# Fitting an antibody Fv to a dinitrogenase iron-molybdenum cofactor protein

This site on the dinitrogenase iron-molybdenum cofactor protein mixes nonpolar side chains, exposed loop backbone and charges of both signs. A binder has to cover the greasy parts without leaving polar groups buried and unpaired. None of these binders has been made or assayed, so structures and outcomes alike are predictions.

Target sequence: MKVAIATEGEWVSAHFGHCPEYTLYEIEGNKVVGKTVITNPGHEPGFLPPYLARFGVACIIAGGMGYRAQQLFREMGIEPLLGVEGHVDAVIEAYVDGCLATGESFCSHGEDHECEGHAGGAS

Starting Fv: VH: QVQLKESGPGLVAPSQSLSITCTVSGFSVRFYAMNWVRQPPEKGLEWLGMIERDGDTKYNSALKSRLSITKDNSKSQVFLKMNSLQTDDTARYYCAMSKPGLKIAYWGQGTLVTVSA VL: NIMMTQSPSSLAVSAGEKVTMSCKSSQSLFHSDVNLNFLAWYQQKPGQSPKLLIYWASDRDSGVPDRFTGSGSGTDFTLTINSVQTEDLAVYYCHQTRYLSTFGGGTKLEIK

The predicted pose of the binder on its target:
């Protein structure tokens, strides 16, 4: 499966749709096994959710996303995780460990998993 | 390699409950939605329900009063419980995994459940 | 639940022939916000589990031969096999996920 992180300069972008890039991580058996950077294909209504679904993206991570975009991603079977900050590599490791906390956005809660301590939302 | 294996009781008496376990290997059930589908002998496929990544469930509206789907992410297991079985609940029961785009991409071999006195 | 009606219920053809089968839904499967139809086709060979062929009405799943083509929109969908092979003997099911998931009744394909 793949996870997309809205990316600006190797850091999580504050805007899911206005970022220059997406970093796609391939996950197998709870481990990161691949990393690919793709250029943002453009900003059109309803384009991005099916575009990322074709890549096999099951989750998108960003700082922020509007409510309607969140609905479209969920309708495509892609979970938005919002209010996230930090370096994309550190964020994905927290995600696969089940320790990624979401911030103060409108996002749905991420999956709760057994984690070592409180992995912070500012990671 | 993705594998799904259903384990069920085989034979169940009418009015009893059915419990089936789907054991998954090659991926984590926390990352994908999981479906239950049944097929009566020589008949078509009937979707029973699903459990989303976050644990939310959706059920076939005609059957939902009798169904419960749960999972255990740490054991990579998905559970189907069905109450008040009758003979027309005799079917092969499949667990199956959805990929992004709401497509059911991986299917178990299914387990036959026969409801008979 | 959304009704999915497949026709014909069965058909028999010779290898190399072109086959078409129909799937109709009781409501539109088109989602205008993403410009997609939430319709899939599955193949079930005798004694086997179903296998995904087509998703979003027309997109082939990985490894599916080019002879399988999905088409249609809204309420009317078609699966076409351009040159049927002997291994294509199966029951074909359409499946919608625009709403609570439902399958069609199936079309049985036999090879003469």
């Amino acid at each position: 499966m793949k996870v997309a992180i809205a990316t600006e300069g190797e850091w999580v972008s504050a805007h899911f749709g206005h970022c220059p890039e997406y970093t796609l991580y391939e996950i197998e058996g709870n481990k990161v096994v691949g990393k690919t950077v793709i250029t943002n294909p453009g900003h059109e209504p309803g384009f991005l959710p099916p575009y990322l679904a074709r890549f096999g993206v099951a989750c998108i991570i960003a700082g922020g996303m509007g409510y309607r975009a969140q609905q479209l991603f969920r309708e495509m079977g892609i979970e938005p995780l919002l209010g996230v900050e930090g370096h994309v590599d550190a964020v994905i490791e927290a995600y696969v460990d089940g320790c990624l906390a979401t911030g103060e956005s409108f996002c749905s809660h991420g999956e709760d998993h057994e984690c070592e301590g409180h992995a912070g939302g500012a990671s | 390699q993705v594998q799904l294996k259903e384990s069920g009781p085989g034979l169940v008496a009418p009015s009893q409950s059915l419990s089936i376990t789907c054991t998954v290997s090659g991926f984590s059930v926390r990352f994908y939605a999981m479906n239950w589908v049944r097929q009566p002998p020589e008949k078509g496929l009937e979707w029973l329900g699903m459990i989303e990544r976050d644990g939310d469930t959706k059920y076939n509206s005609a059957l939902k009063s009798r169904l419960s789907i749960t999972k255990d992410n740490s054991k990579s297991q998905v559970f189907l419980k069905m109450n008040s079985l009758q003979t027309d609940d005799t079917a092969r029961y499949y667990c199956a995994m959805s990929k992004p785009g709401l497509k059911i991409a991986y299917w178990g071999q299914g387990t036959l459940v026969t409801v008979s006195a | 639940n959304i009704m999915m009606t497949q026709s014909p219920s069965s058909l028999a053809v010779s290898a190399g022939e072109k086959v078409t089968m129909s799937c109709k839904s009781s409501q539109s499967l088109f989602h205008s916000d993403v410009n997609l139809n939430f319709l899939a086709w599955y193949q079930q060979k005798p004694g086997q589990s179903p296998k995904l062929l087509i998703y979003w009405a027309s997109d082939r799943d990985s490894g599916v031969p080019d002879r399988f083509t999905g088409s249609g929109s809204g309420t009317d969908f078609t699966l076409t096999i351009n040159s049927v092979q002997t291994e294509d003997l199966a029951v074909y099911y359409c499946h919608q996920t625009r709403y609570l998931s439902t399958f069609g009744g199936g079309t049985k394909l036999e090879i003469k």

H: and L: mark the binder's heavy and light chains, and target residues have no prefix. Numbering is sequential along each chain.

At the start, the light chain lies against helical residues, including Pro50 and Met76, with salt bridges to Arg54 and Arg68. The heavy loops reach Met1, Glu79, Tyr95 and the loop from Gly56 to Ala58.

## Step 1: H:Trp31 and L:Val56

With tryptophan in place of H:Phe31 and valine in place of L:Trp56, the modelled interaction gets weaker. The larger CDR-H1 ring keeps its neighbours and adds Val96 and a hydrogen bond to the Gly29 backbone. In CDR-L2, however, valine loses the indole's packing against Pro50, Ala53, Arg54 and Met76, which probably outweighs that gain.

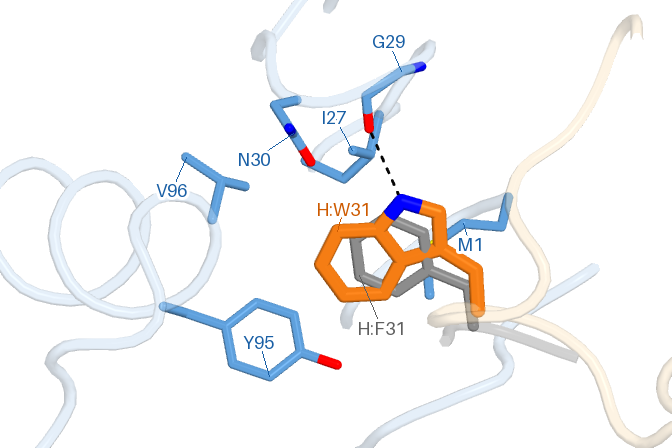
Tryptophan in place of H:Phe31 near Gly29, Tyr95 and Val96, with the old side chain gray, the new orange and target residues blue. Dashes in these pictures mark polar contacts in a single prediction; the description keeps to bonds found in a majority of the models.

## Step 2: H:Leu53 and L:Lys34

Leucine in place of H:Arg53 and lysine in place of L:Val34 have a strongly negative predicted effect. The CDR-H2 arginine had hydrogen bonds to Tyr95 and the Ala58 backbone, which leucine cannot make, and lysine brings charge where valine met Pro50 and Met76. Either could hurt, but the variant cannot be placed reliably.

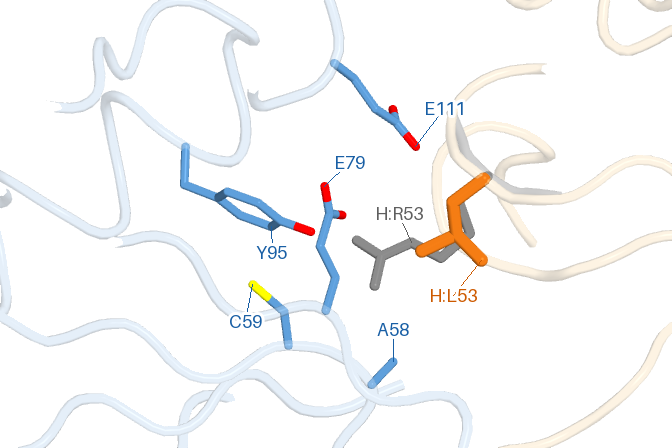
Leucine in place of H:Arg53, overlaid on the earlier pose near Ala58, Glu79 and Tyr95.

## Step 3: H:Ser30 and L:Tyr38

Serine in place of H:Arg30 and tyrosine in place of L:Phe38 leave the modelled interaction about the same. Tyrosine still rests on Met76, while serine drops a hydrogen bond to the Val96 backbone, suggesting that bond is dispensable. The starting design remains the current lead.

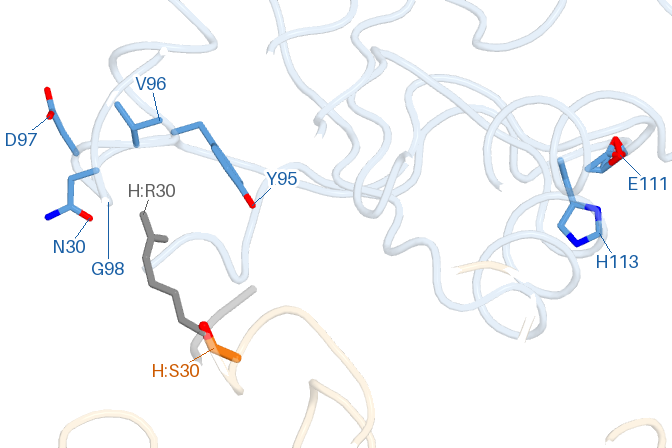
Serine in place of H:Arg30, near Val96 and Gly98.

## Step 4: H:Asp100 and L:Arg59

The predicted effect of aspartate in place of H:Pro100 and arginine in place of L:Asp59 is negative. The CDR-H3 proline fits against Ala53, Gly56, Val57 and Ala58; aspartate keeps only Gly56, and neighbouring H:Gly101 loses its backbone hydrogen bond to Met76. Meanwhile, the salt bridge to Arg54 becomes a meeting of positive charges. Both changes plausibly cost something.

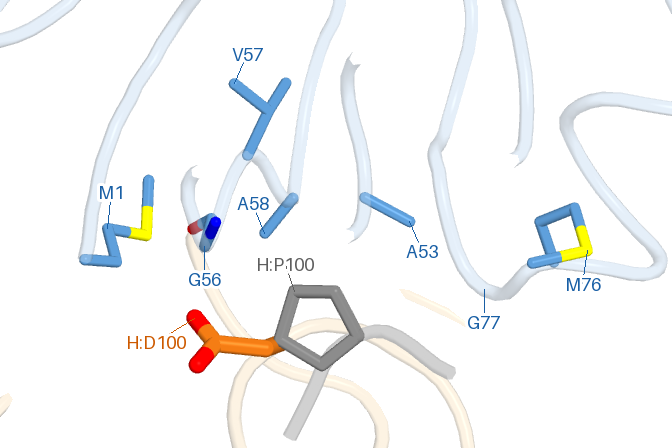
Aspartate in place of H:Pro100, near Ala53, Gly56 and Met76.

## Step 5: H:Tyr33 and H:Gln99

With tyrosine in place of H:Ala33 and glutamine in place of H:Lys99, the modelled interaction gets stronger. Tyrosine reaches Gly77, where alanine made no lasting contact, and glycine's exposed backbone suits a flat ring. H:Arg53 also trades its Tyr95 hydrogen bond for one to the Gly77 backbone. Neither residue at H:99 steadily touches the target, though an indirect contribution is possible. Both mutations enter the current lead.

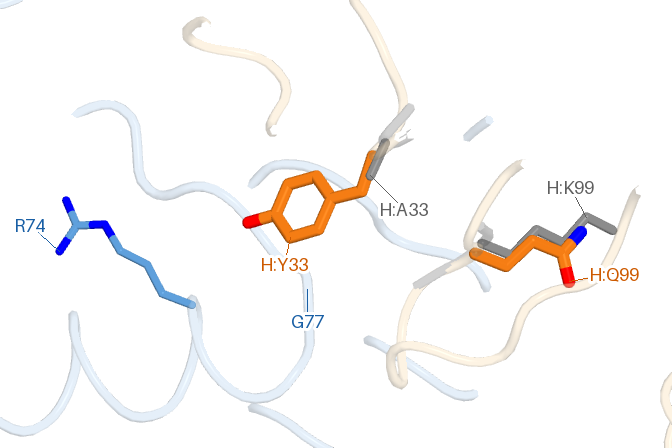
Tyrosine in place of H:Ala33 and glutamine in place of H:Lys99, with Arg74 and Gly77.

## Step 6: H:Tyr54 and H:Phe100

Tyrosine in place of H:Asp54 and phenylalanine in place of H:Pro100 make the modelled interaction much weaker. Tyrosine removes a like charge near Glu79 and meets Leu81, which looks helpful. But phenylalanine loses Val57 and Ala58, and H:Arg53 loses its Gly77 bond. Proline's compact, rigid ring may suit this spot better than bulk.

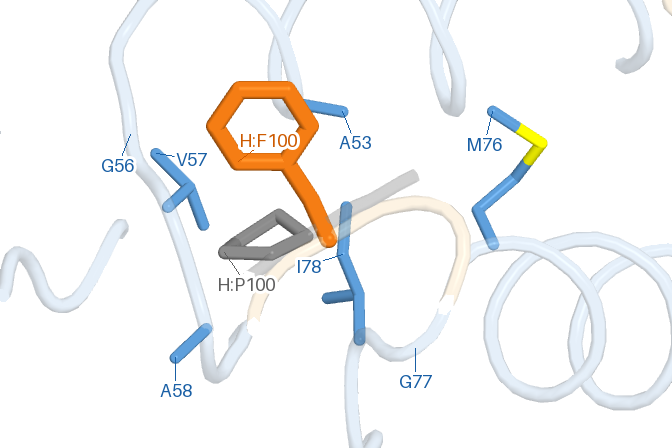
Phenylalanine in place of H:Pro100, near Ala53, Gly56 and Val57.

## Step 7: H:Arg32, H:Trp52 and H:Leu104

Arginine in place of H:Tyr32, tryptophan in place of H:Glu52 and leucine in place of H:Ile104 have a positive predicted effect. Arginine keeps the packing against Met1 and adds a hydrogen bond to Tyr95. Tryptophan only grazes Glu79, although removing a nearby acid may help, and H:104 still makes no steady contact. Nearby, H:Phe31 gains Leu81, and H:Arg30 shifts from the Val96 backbone to Gly98. The credit cannot be divided, and all three mutations join the current lead.

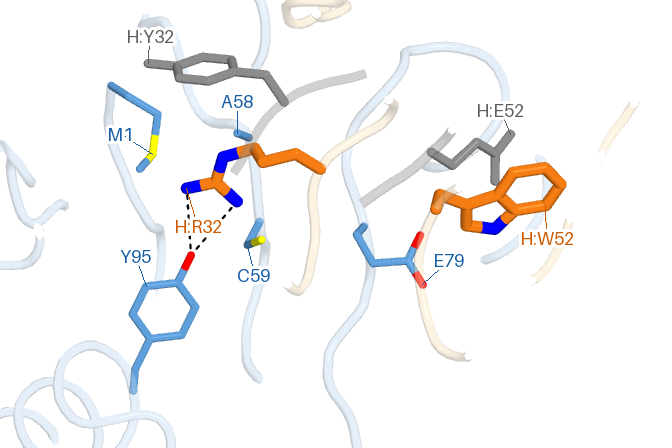
Arginine in place of H:Tyr32 and tryptophan in place of H:Glu52, with Met1, Glu79 and Tyr95.

## Step 8: H:Trp32, H:Asp101 and H:Val102

With tryptophan in place of H:Arg32, aspartate in place of H:Gly101 and valine in place of H:Leu102, the modelled interaction gets far weaker. No dependable structure emerges. In the lead, the glycine bonds to the Met76 backbone and the leucine covers Gly77, so added charge and branching might disturb that close approach.

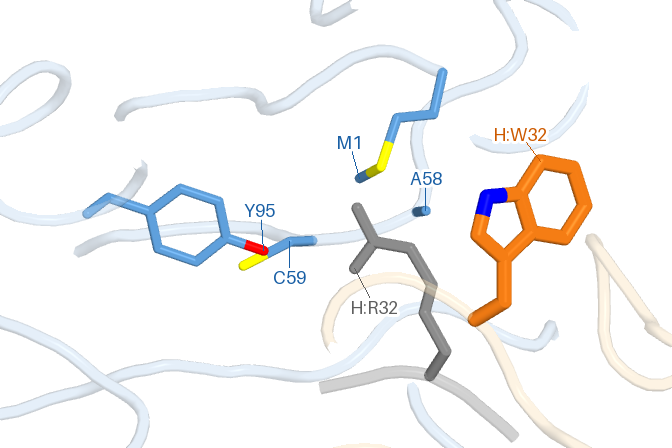
Tryptophan in place of H:Arg32, with Met1 and Tyr95.

## Step 9: H:Trp32, H:Asn53 and H:Gln102

Tryptophan in place of H:Arg32, asparagine in place of H:Arg53 and glutamine in place of H:Leu102 weaken the modelled interaction. In the current lead, H:Arg53 forms a salt bridge with Glu79 and hydrogen bonds to Thr102 and the Pro80 backbone. The shorter, neutral asparagine merely leans on Glu79, and tryptophan loses the Tyr95 bond. Glutamine's new bond to the Glu75 backbone apparently cannot compensate.

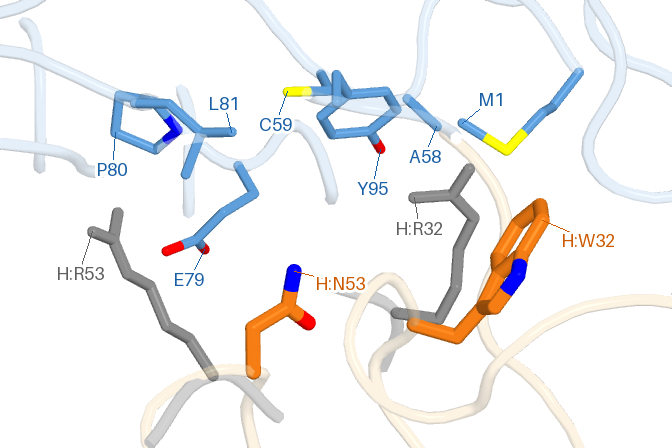
Asparagine in place of H:Arg53 and tryptophan in place of H:Arg32, with Met1, Glu79 and Tyr95.

## Step 10: H:Asp100, L:Leu33 and L:Tyr38

For aspartate in place of H:Pro100, leucine in place of L:Asp33 and tyrosine in place of L:Phe38, the predicted effect is strongly negative. Aspartate touches only Ala58, leucine forfeits the Arg68 salt bridge, and tyrosine just brushes Glu75 and Met76. Since that tyrosine was tolerated in step 3, suspicion falls on the other two.

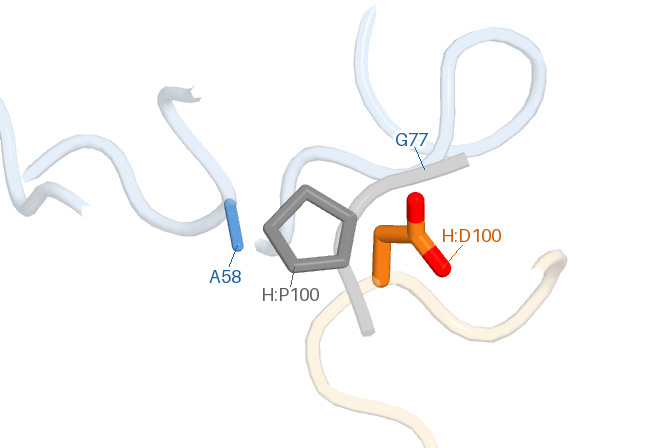
Aspartate in place of H:Pro100 near Ala58 and Gly77, with the old binder overlaid on the new pose.

## Step 11: H:Pro30 and H:Val53

Proline in place of H:Arg30 and valine in place of H:Arg53 give a weaker modelled interaction. Proline loses hydrogen bonds to the Gly98 and Leu100 backbone, while valine touches Glu79 without pairing its charge. Serine was tolerated at H:30, albeit in an earlier lead, so H:Arg53 seems the greater loss.

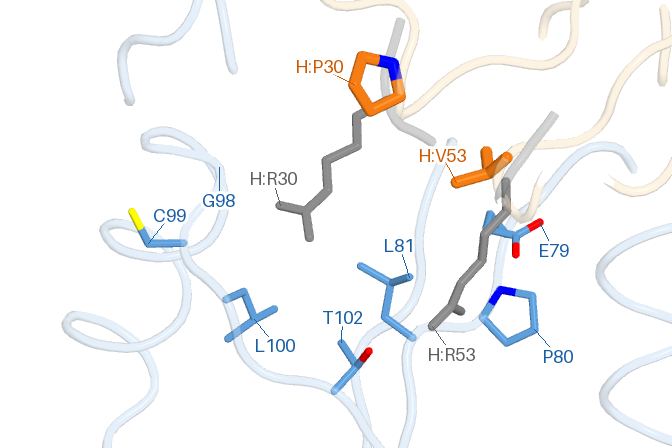
Valine in place of H:Arg53 and proline in place of H:Arg30, with Glu79, Gly98 and Thr102.

## Step 12: H:Phe28 and L:Gly33

The predicted effect of phenylalanine in place of H:Ser28 and glycine in place of L:Asp33 is negative. The ring exchanges a backbone hydrogen bond to Asn30 for packing against Asn30, Tyr95 and Val96. Glycine gives up the Arg68 salt bridge and most contact with Leu72, which is the likelier cost.

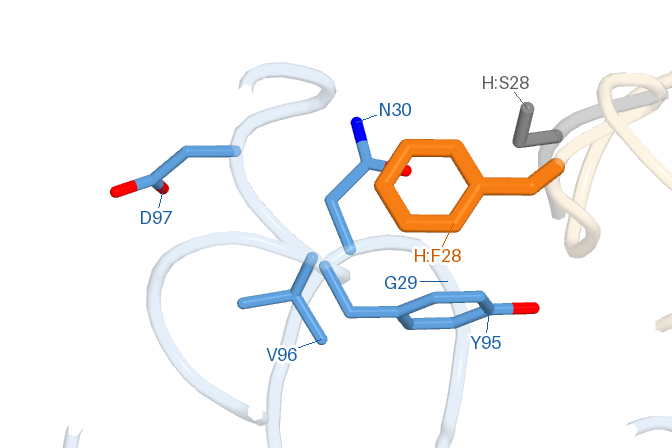
Phenylalanine in place of H:Ser28, near Asn30, Tyr95 and Val96.

## Step 13: H:Ala100 and L:Asp56

With alanine in place of H:Pro100 and aspartate in place of L:Trp56, the modelled interaction gets much weaker. Alanine retains only Ala53. Aspartate finds no steady partner, not even Arg54, and the L:Asp59 salt bridge to that arginine disappears. Stripping two adjoining patches of packing probably explains the drop.

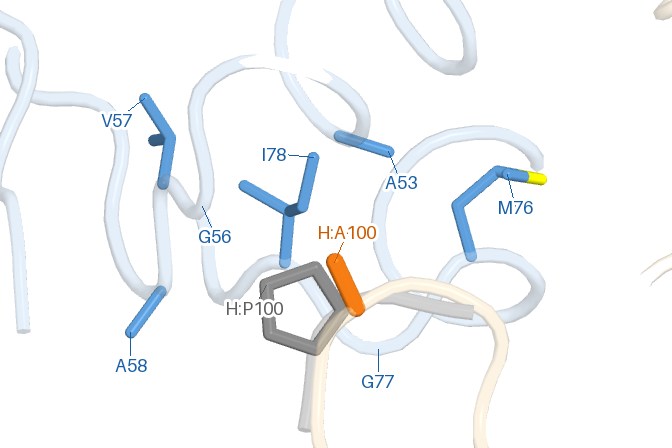
Alanine in place of H:Pro100, near Ala53, Gly56 and Val57.

## Step 14: H:Ala100, H:Phe102 and L:Thr56

Alanine in place of H:Pro100, phenylalanine in place of H:Leu102 and threonine in place of L:Trp56 have a strongly negative predicted effect. CDR-H3 looks well engaged: alanine makes a backbone hydrogen bond with Val57, and phenylalanine spans Glu75 to Gly77. Threonine, however, keeps none of the indole's contacts, which again implicates the loss of L:Trp56.

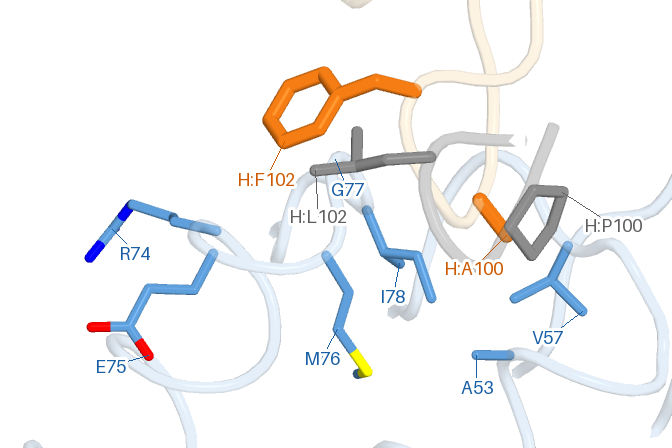
Alanine in place of H:Pro100 and phenylalanine in place of H:Leu102, with Val57, Met76 and Gly77.

## Step 15: H:Asn26 and L:Leu34

Asparagine in place of H:Gly26 and leucine in place of L:Val34 have an essentially neutral predicted effect. Leucine keeps Pro50 and Met76 and adds Gly46, Pro49 and Leu72, while asparagine loses glycine's backbone bond to Gly29. The changes may cancel, or both may matter little. The current lead stays.

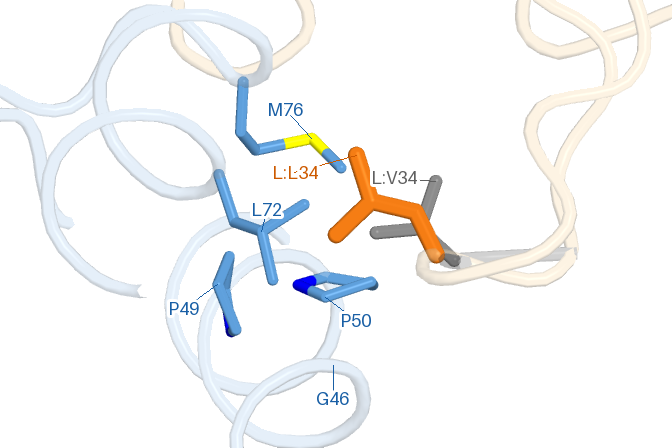
Leucine in place of L:Val34, near Pro50, Leu72 and Met76.

## Step 16: H:Asn33, H:Phe102 and L:Gln56

Asparagine in place of H:Tyr33, phenylalanine in place of H:Leu102 and glutamine in place of L:Trp56 make the modelled interaction far weaker. The pose is too uncertain to read. A plausible cause is losing both the indole and the tyrosine, which in the lead covers Gly77 and hydrogen bonds to Glu79.

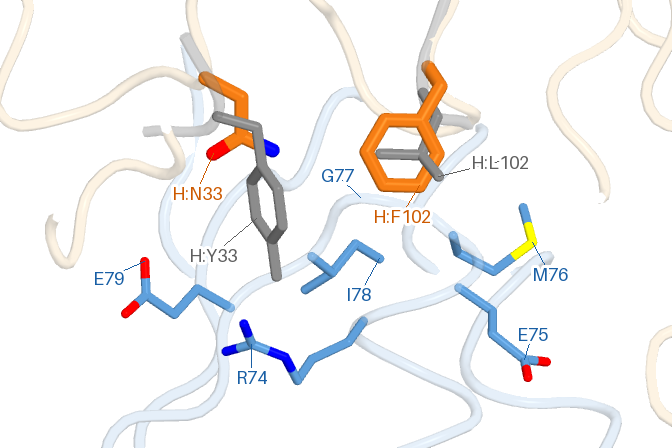
Phenylalanine in place of H:Leu102 and asparagine in place of H:Tyr33, with Gly77 and Glu79.

## The final design and what the site asks for

The best design is the lead from step 7, carrying H:Arg32, H:Tyr33, H:Trp52, H:Gln99 and H:Leu104. Its modelled interaction is far stronger than the starting design's, with moderate confidence in the interface.

Final Fv: VH: QVQLKESGPGLVAPSQSLSITCTVSGFSVRFRYMNWVRQPPEKGLEWLGMIWRDGDTKYNSALKSRLSITKDNSKSQVFLKMNSLQTDDTARYYCAMSQPGLKLAYWGQGTLVTVSA VL: NIMMTQSPSSLAVSAGEKVTMSCKSSQSLFHSDVNLNFLAWYQQKPGQSPKLLIYWASDRDSGVPDRFTGSGSGTDFTLTINSVQTEDLAVYYCHQTRYLSTFGGGTKLEIK

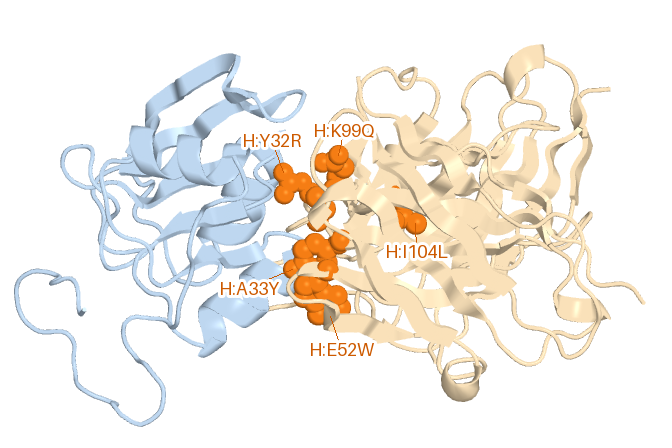
The final complex, with the target pale blue, the binder pale orange and side chains that differ from the start as orange spheres.

Every step combines mutations, so preferences at single positions are inferences. The predictions favor a broad aromatic at L:56 over Ala53, Arg54 and Met76, with nonpolar support from L:34, L:36 and L:38. In CDR-H3 they favor compact H:Pro100 against Gly56 and Val57, followed by H:Gly101 bonding to the Met76 backbone.

Around that packing, they favor tyrosine at H:33 over Gly77, long hydrogen bond donors in H:Arg32 and H:Arg53 for Tyr95 and Glu79, and acids at L:33 and L:59 facing Arg68 and Arg54. They disfavor shrinking L:Trp56 or H:Arg53, replacing H:Pro100 and breaking those salt bridges, even when the design gains packing elsewhere.